User: What is the starting design, and how does it sit on its target?

The target, a bacterial cyclic nucleotide-binding domain-containing protein: MPSPVRHAYLAPDPTAGARMHDVPELLRAVSIFRELDADELREVAGICREEKFKSAEYIFREGETGNRLYLIVEGEVRISRVVPGSGEEALAVLKAGSLFGEMAVFDRHERSTDAISNGGTTCLTISRADFEMLLDLNRELAYKILWGTVRLLSGRLRSTNDSLRSFLAMSMF

The starting minibinder: MDEDEEERFAEEIEAALTNEVERFMASKRSSSKDLWRLLRILFRLDHGAENGDFEDILDFFFEEFS

Predicted structure:
């Protein structure tokens, strides 16, 4: 005999959302999207894919062709490269709210570093093509992304560290 | 390096970037290519700042704005 409630339990409804990430809410934590309103966050969410990585799993490797950028929503990513004769050198550890992998999308097509999940990581990914289309179709959203990136960069430049201070001291001579 | 010189450097970069974004937004003829150039510049600089590679930031900044 057929189950009387079969149709009610066979397919999750993405709009129901109870057992899925609320992607717009996850995007709110990402610094360049901070100024987006709820409708704009839903537009970005519409071009996101969620990906989870196990501890020590490579997200991408240096030299690979890439056309996706990554947004960390939980966990950490180690950015590193293999230096001949020296082994792996960690360049940075990125945390939730960080963007990475964007350089292959915006500037060049090959990954310049390895990106490795540090203890388990959840990312949202966006293809270059979808991001270009979104920004072309919604210029107000694009302006908010531009301003968000300027503010992020300004904050990093003003957040002084030993490397910046040393570099500026040498450059002023 | 004193604090005034550090602040001036950060202010100069911020001002140049703000001016570029404002110029782009005010232009009636801005194209998708112009938008993508500006995004590339911003993310490239932010990538350098995030990694603490400030020599790369200066080299790229002056190449793009000289």
């Amino acid at each position: 005999m057929p189950s009387p409630v079969r149709h009610a339990y066979l397919a999750p409804d993405p709009t129901a959302g109870a057992r899925m990430h609320d992607v717009p809410e996850l995007l709110r934590a990402v610094s360049i999207f901070r100024e987006l309103d709820a409708d704009e966050l839903r537009e970005v969410a519409g071009i996101c894919r969620e990906e989870k990585f196990k501890s020590a799993e490579y997200i991408f490797r240096e030299g690979e062709t890439g056309n996706r950028l990554y947004l960390i929503v939980e966990g950490e990513v180690r950015i590193s490269r293999v230096v001949p004769g020296s082994g792996e050198e960690a360049l940075a550890v990125l945390k939730a709210g960080s963007l990475f992998g964007e350089m292959a999308v915006f500037d060049r097509h090959e990954r310049s570093t390895d990106a490795i999940s540090n203890g388990g990581t959840t990312c949202l990914t966006i293809s270059r093509a979808d991001f270009e289309m979104l920004l072309d179709l919604n210029r107000e959203l694009a302006y908010k992304i531009l301003w968000g990136t300027v503010r992020l960069l300004s904050g990093r430049l003003r957040s002084t560290n030993d490397s910046l201070r040393s570099f500026l001291a040498m450059s002023m001579f | 390096m004193d604090e005034d010189e550090e602040e001036r450097f950060a202010e100069e970069i911020e001002a140049a970037l703000t001016n570029e974004v404002e110029r782009f937004m005010a232009s009636k003829r801005s194209s998708s290519k112009d938008l993508w150039r500006l995004l590339r510049i911003l993310f490239r600089l932010d990538h350098g700042a995030e990694n603490g590679d400030f020599e790369d930031i200066l080299d790229f900044f002056f190449e793009e704005f000289s």

Reply: Every structure and every change in binding described here is computed, with nothing measured. The binder lays its first two helices against a mostly helical surface. In helix 1, V21, F24 and M25 cover the target's Y143, L146 and W147, while glutamates pair with R158 and R165. In helix 2, W36, L39 and F43 gather around F106, and R40 and D46 form salt bridges with D107 and R156. Residues numbered above 66 are the target's, as is I32; the rest are the binder's. Each variant is built on, and compared with, the best design so far, the incumbent.

User: What happens with V21A, F43L, D46E and L58N? V21 touches L146 and W147, F43 nestles among the target's I32, L99, E102, F106 and T149, and D46 pairs with R156. L58 has no lasting partner.

Reply: The variant is a much poorer predicted binder, with no reliable placement on the target. Shrinking both V21 and F43 plausibly leaves hydrophobic space unfilled, though the mutations cannot be judged separately.

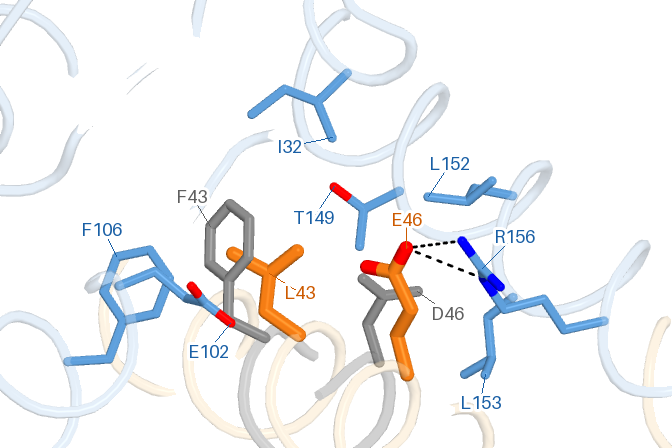
F43L and D46E near the target's I32, F106 and R156, with old side chains gray, new ones orange and target residues blue. Here and below, any dashes link polar atoms that lie close in one sampled model; a bond that most other predictions lack is treated as absent in the text.

User: And F9W, A10L, V21L and L42F? F9 makes no regular contact, A10 touches L157, V21 meets L146 and W147, and L42 rests on T149 and V150.

Reply: This is a poorer predicted binder, and its position is uncertain. Every replacement is larger, so crowding between the helices and the target is a reasonable guess.

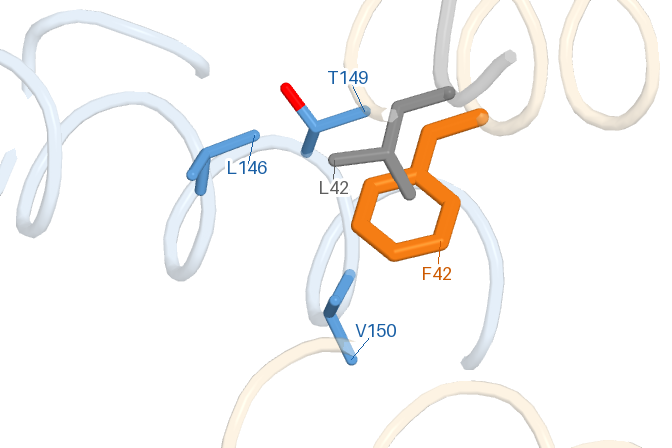
L42F beside the target's L146, T149 and V150.

User: What about E14L, M25G and W36M? E14 touches S154 and pairs with R158, M25 covers Y143 and W147, and W36 meets F106, F131, E132 and L135.

Reply: Together they give a better predicted binder, which becomes the incumbent. L14 lies against L153, S154 and L157, M36 keeps F106 and E132, and G25 only grazes Y143. V21 now reaches Y143, and S27 and S30 gain backbone hydrogen bonds to R139. Trimming bulky side chains may let the binder settle differently, offsetting the loss of its salt bridges to R158.

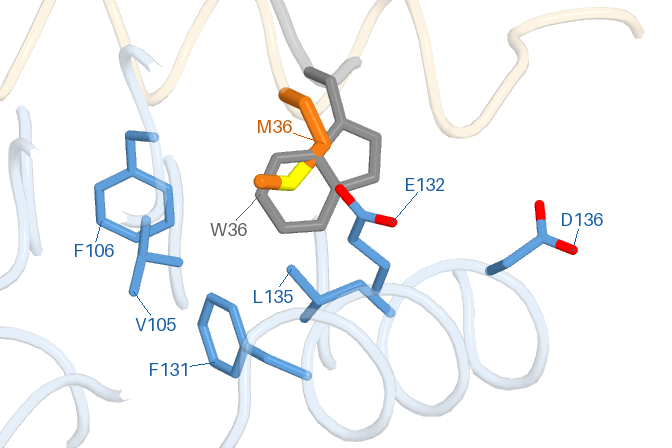
W36M among the target's F106, F131, E132 and L135.

User: How do F24Y, S32G, L38Y and E50Q fare? F24 and L38 touch L146, with F24 also making a backbone hydrogen bond to R139. S32 brushes D136, and E50 lies against R156.

Reply: A far poorer predicted binder results, without a dependable bound structure. The tyrosines may bring too much bulk and polarity to L146, and glycine could loosen helix 2.

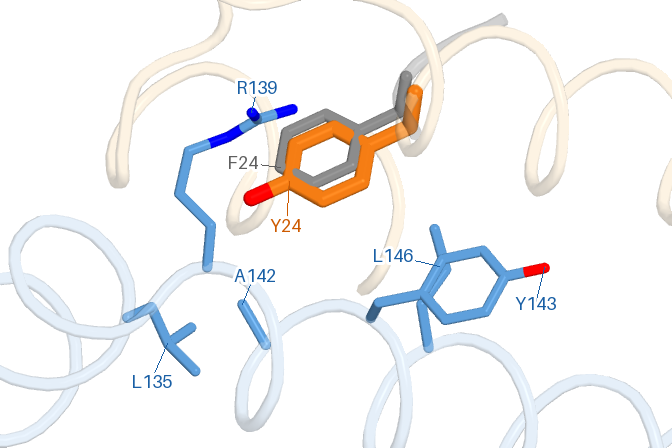
F24Y near the target's R139, A142, Y143 and L146.

User: Suppose the mutations are E3I, R40M and F54Y. E3 pairs with R165, R40 touches F106 and D107, and F54 currently has no steady partner.

Reply: That makes a poorer predicted binder. I3 still touches R165 but loses the salt bridge, M40 adds M103, and Y54 reaches T160, S163, L164 and F167. The added contact does not pay off, perhaps because charges complementary to R165 and D107 are gone.

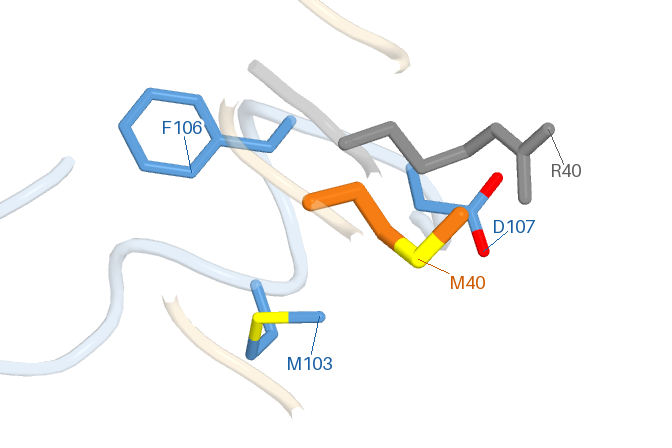
R40M beside the target's M103, F106 and D107.

User: What do E7I and S32K do? E7 now forms a salt bridge with R165, and S32 just reaches D136.

Reply: They yield a better predicted binder, and both are carried forward. I7 lightly touches N161 and R165, K32 lies against D136, and D46 gains L153. Lysine plausibly suits its acidic neighbor, although no salt bridge appears, and either mutation could be responsible.

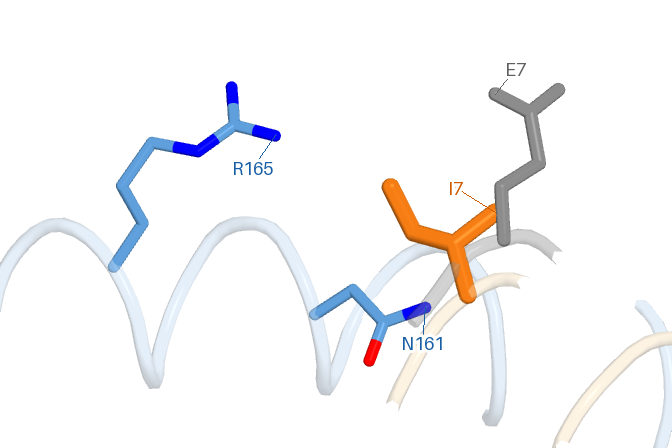
E7I near the target's N161 and R165.

User: Next are V21L, S27A, L35F and F43N. V21 touches Y143, L146 and W147, and L35 meets L135, A142 and L146. F43 occupies its pocket by F106, while the loop residue S27 has no stable contact.

Reply: The combination is a much poorer predicted binder that finds no convincing pose. Asparagine puts a small polar group in a largely hydrophobic pocket, and the larger residues at 21 and 35 may crowd L146.

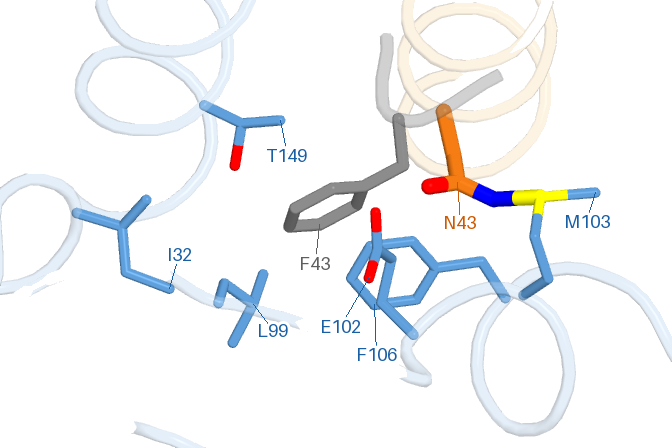
F43N among the target's I32, L99, E102, F106 and T149.

User: And L14M, V21T, G25A and E50R? L14 touches L153, S154 and L157, V21 sits on Y143, L146 and W147, and G25 skims Y143. E50 lies against R156, close to the like-charged E102.

Reply: Here the variant is a far poorer predicted binder, and the pose shifts. M14 moves to L157 and N161, T21 only grazes S154 and L157, and A25 brushes W147. R50 pairs with E102 but sits near the positive R156, while F43 loses the target's I32 and L99. The new salt bridge apparently cannot make up for displaced hydrophobic anchors.

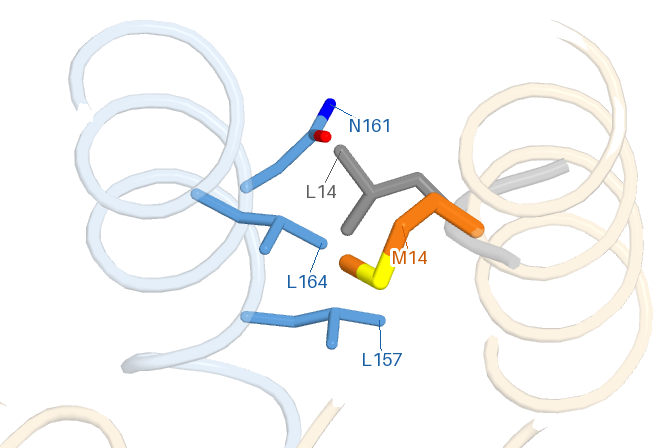
An overlay showing L14M with the target's L157, N161 and L164.

User: What of E3A, M36I, L42M and L45F? E3 now has no consistent partner, M36 touches F106 and E132, L42 meets T149 and V150, and L45 rests on L153.

Reply: These produce a much poorer predicted binder. A3 reaches L164 and F45 keeps L153, but I36 loses F106, and M42 trades V150 for L146 and L153. L14 and A49 both lose L157. The reshaped side chains probably disturb the fit along the target's long helix.

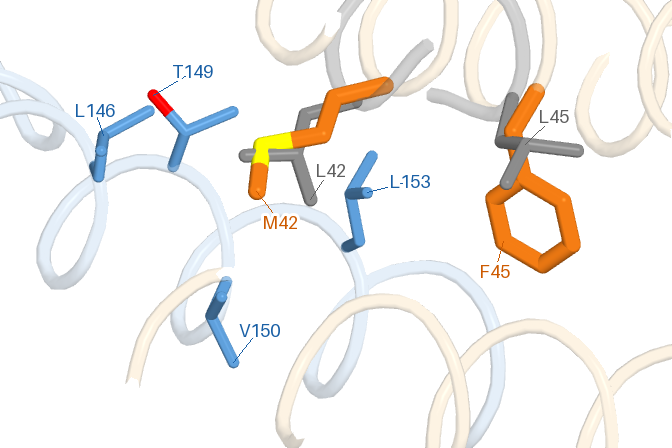
L42M and L45F against the target's L146, T149, V150 and L153.

User: How about L14N, F24W and L45W? L14 touches L153, S154 and L157, F24 meets R139 and L146, and L45 contacts L153.

Reply: The result is a far poorer predicted binder, with no trustworthy placement. Tryptophan may be too large at either site, and asparagine tends to weaken a helix.

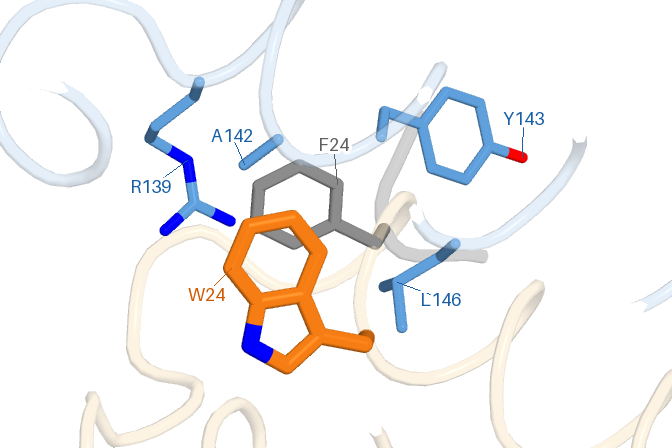
F24W near the target's R139, A142, Y143 and L146.

User: Now L14I, R40P, F43M and R44N. L14 lies along L153, S154 and L157, R40 touches F106 and pairs with D107, F43 fills its pocket, and R44 meets M103.

Reply: This set gives a much poorer predicted binder whose pose is unresolved. Proline removes the salt bridge and probably distorts helix 2, just where methionine gives up the flat ring of F43.

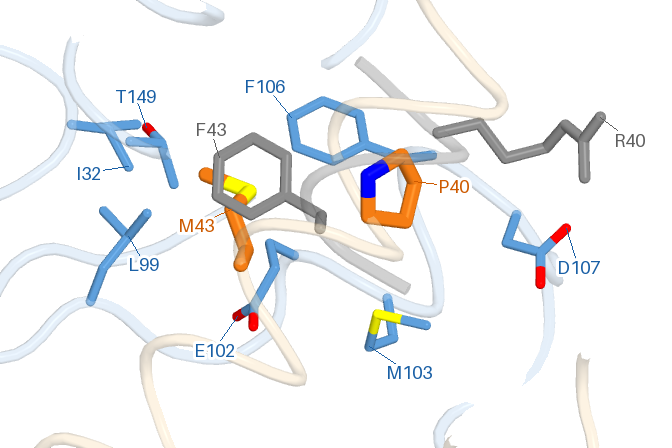
F43M and R40P near the target's I32, L99, F106 and D107.

User: What follows from V21L, S27E, L35F and M36K? V21 and L35 share L146 and reach W147 and L135, respectively. S27 has no regular partner, and M36 touches F106 and E132.

Reply: A far poorer predicted binder emerges, lacking a clear bound position. Every variant with V21L has lost ground, suggesting limited room there, though it always comes with other mutations. Lysine may also sit badly against F106.

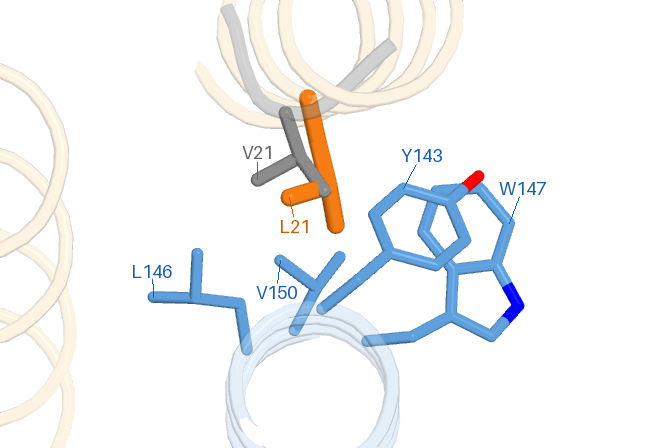
V21L among the target's Y143, L146, W147 and V150.

User: And E3L with F43Y? E3 has no lasting contact, while F43 touches the target's I32, L99, E102, F106 and T149.

Reply: The pair makes a much poorer predicted binder, and no pose is secure. Since E3 has little contact to lose, suspicion falls on tyrosine's hydroxyl, which may lack room or a hydrogen-bond partner in the pocket.

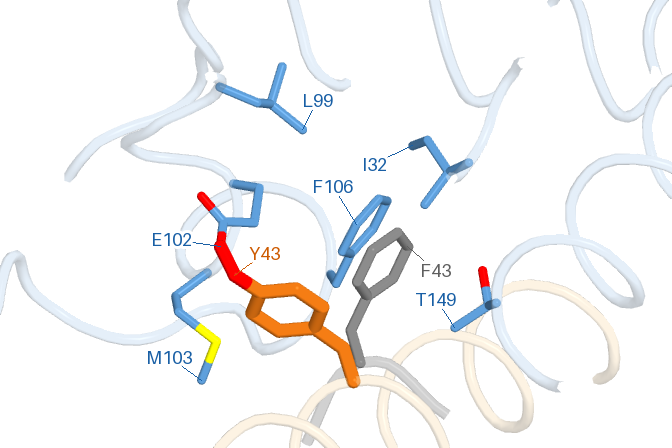
F43Y among the target's I32, L99, E102, F106 and T149.

User: What about E3I, D4E, L17M and T18K? Neither E3 nor D4 holds a contact, L17 grazes L153, and T18 touches W147.

Reply: This variant is a better predicted binder and takes over as the incumbent. I3 lies on L164 and F167, E4 reaches L168, and K18 spans W147 and V150, while M17 still only brushes L153. E11 also gains a salt bridge with R165. Extending the interface onto this hydrophobic patch probably helps, though E3I also appeared in an earlier variant that lost ground.

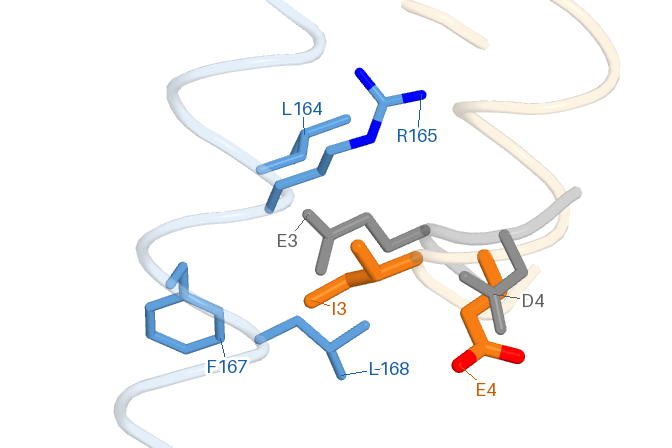
E3I and D4E beside the target's L164, R165, F167 and L168.

User: How do E6Q and L42K turn out? E6 skims N161 and L164, and L42 rests on T149 and V150.

Reply: They give a far poorer predicted binder that cannot be placed reliably. The likelier cause is lysine, whose charge would be costly to bury where leucine sat.

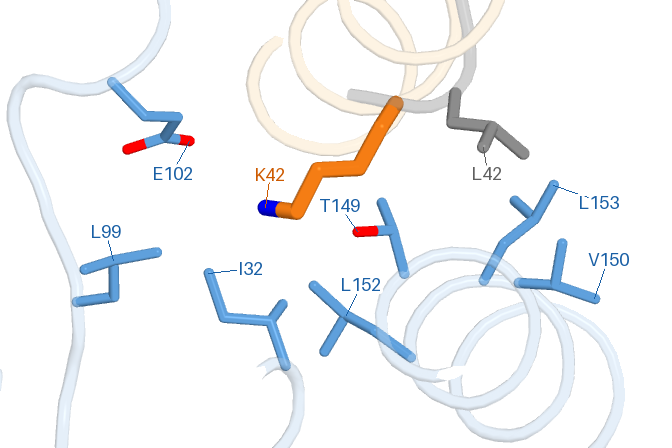
An overlay showing L42K with the target's T149, V150, L152 and L153.

User: And L14Q with M36H? L14 now touches L153 and S154, and M36 meets F106 and E132.

Reply: The variant is a comparable predicted binder, so the incumbent stays. Q14 touches S154 and L157, while H36 loses F106 but hydrogen-bonds to D136. I7 gains a backbone hydrogen bond to N161. Both sites seem to accept some polarity, or gains and losses may cancel.

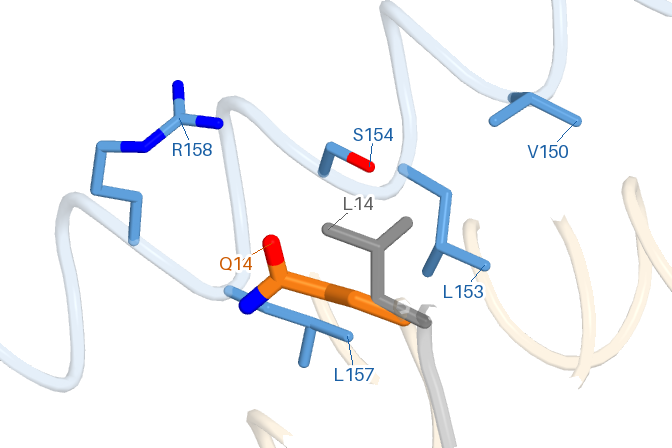
L14Q near the target's L153, S154, L157 and R158.

User: What happens with I7V, M17F, F43Y and R44E? I7 touches N161, L164 and R165, M17 grazes L153, F43 sits in its pocket and also reaches L152, and R44 meets M103.

Reply: The outcome is a much poorer predicted binder with no well-defined pose. F43Y is again a suspect, and E44 could be repelled by the nearby acidic E102 and D107.

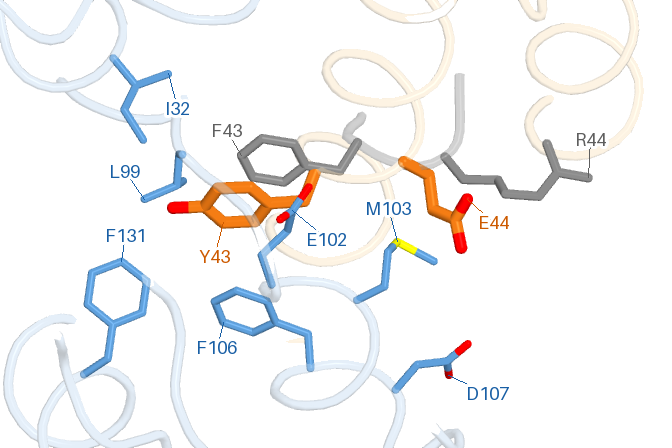
F43Y and R44E near the target's I32, E102, M103, F106 and D107.

User: What about A10N, L35A, H47E and E50S? A10 touches L157, L35 meets L135, A142 and L146, H47 has no steady partner, and E50 lies against R156.

Reply: These make a better predicted binder, and all are kept. N10 retains L157 and hydrogen-bonds to N161, as the backbone of I7 now does. A35 only brushes its old partners, E47 grazes S112, and S50 stays on R156. The hydrogen bonds may steady helix 1, and serine may ease repulsion from E102, but no contribution is isolated.

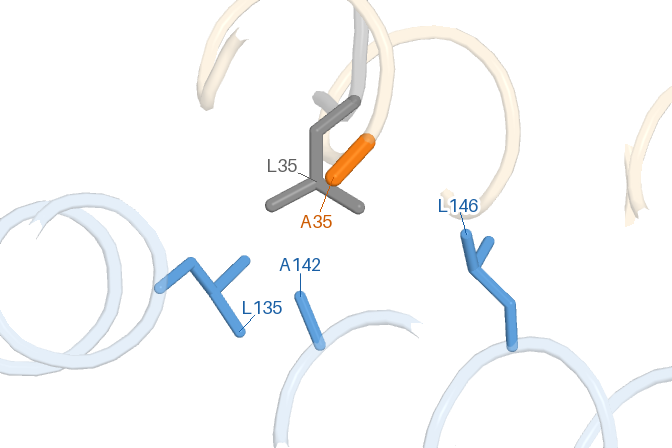
L35A beside the target's L135, A142 and L146.

User: Which design is best overall?

Reply: That last variant, a far better predicted binder than the start, with a confidently modelled interface.

Its sequence: MDIEEEIRFNEEILAAMKNEVERFGASKRSSKKDAMRLLRILFRLDEGASNGDFEDILDFFFEEFS

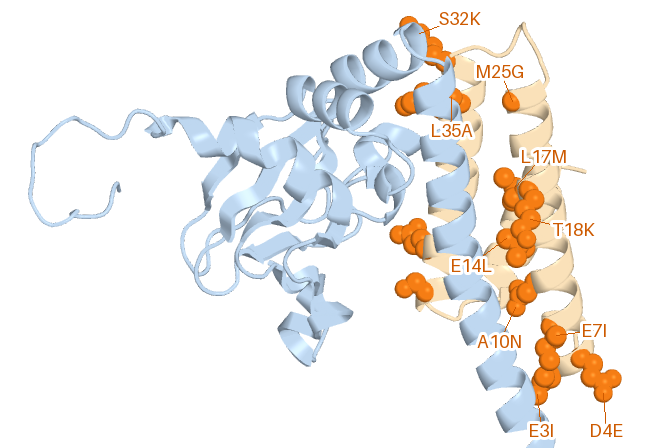
The whole final complex, with the target pale blue, the binder pale orange and side chains that differ from the start as orange spheres.

User: So what does this target want from a binder?

Reply: The predictions favor a closely fitted hydrophobic core: phenylalanine at 43 among the target's I32, L99 and F106, valine at 21 and phenylalanine at 24 on Y143 and L146, leucines at 38 and 39 on L146, and leucines at 42 and 45 along T149, V150 and L153. Every variant altering 21, 24, 42, 43 or 45 loses ground, though always with other mutations present.

Around that core, they favor isoleucines at 3 and 7 near L164, asparagine at 10 for N161, and lysine at 32 near D136. Charges complement the rim, with E11 facing R165, R40 facing D107 and D46 facing R156. Position 14 accepts leucine or glutamine, 36 methionine or histidine, and 25 and 35 can be small.

The changes to avoid appear to be extra bulk in the core, a hydroxyl or a smaller side chain at 43, a buried charge at 42, and proline within helix 2.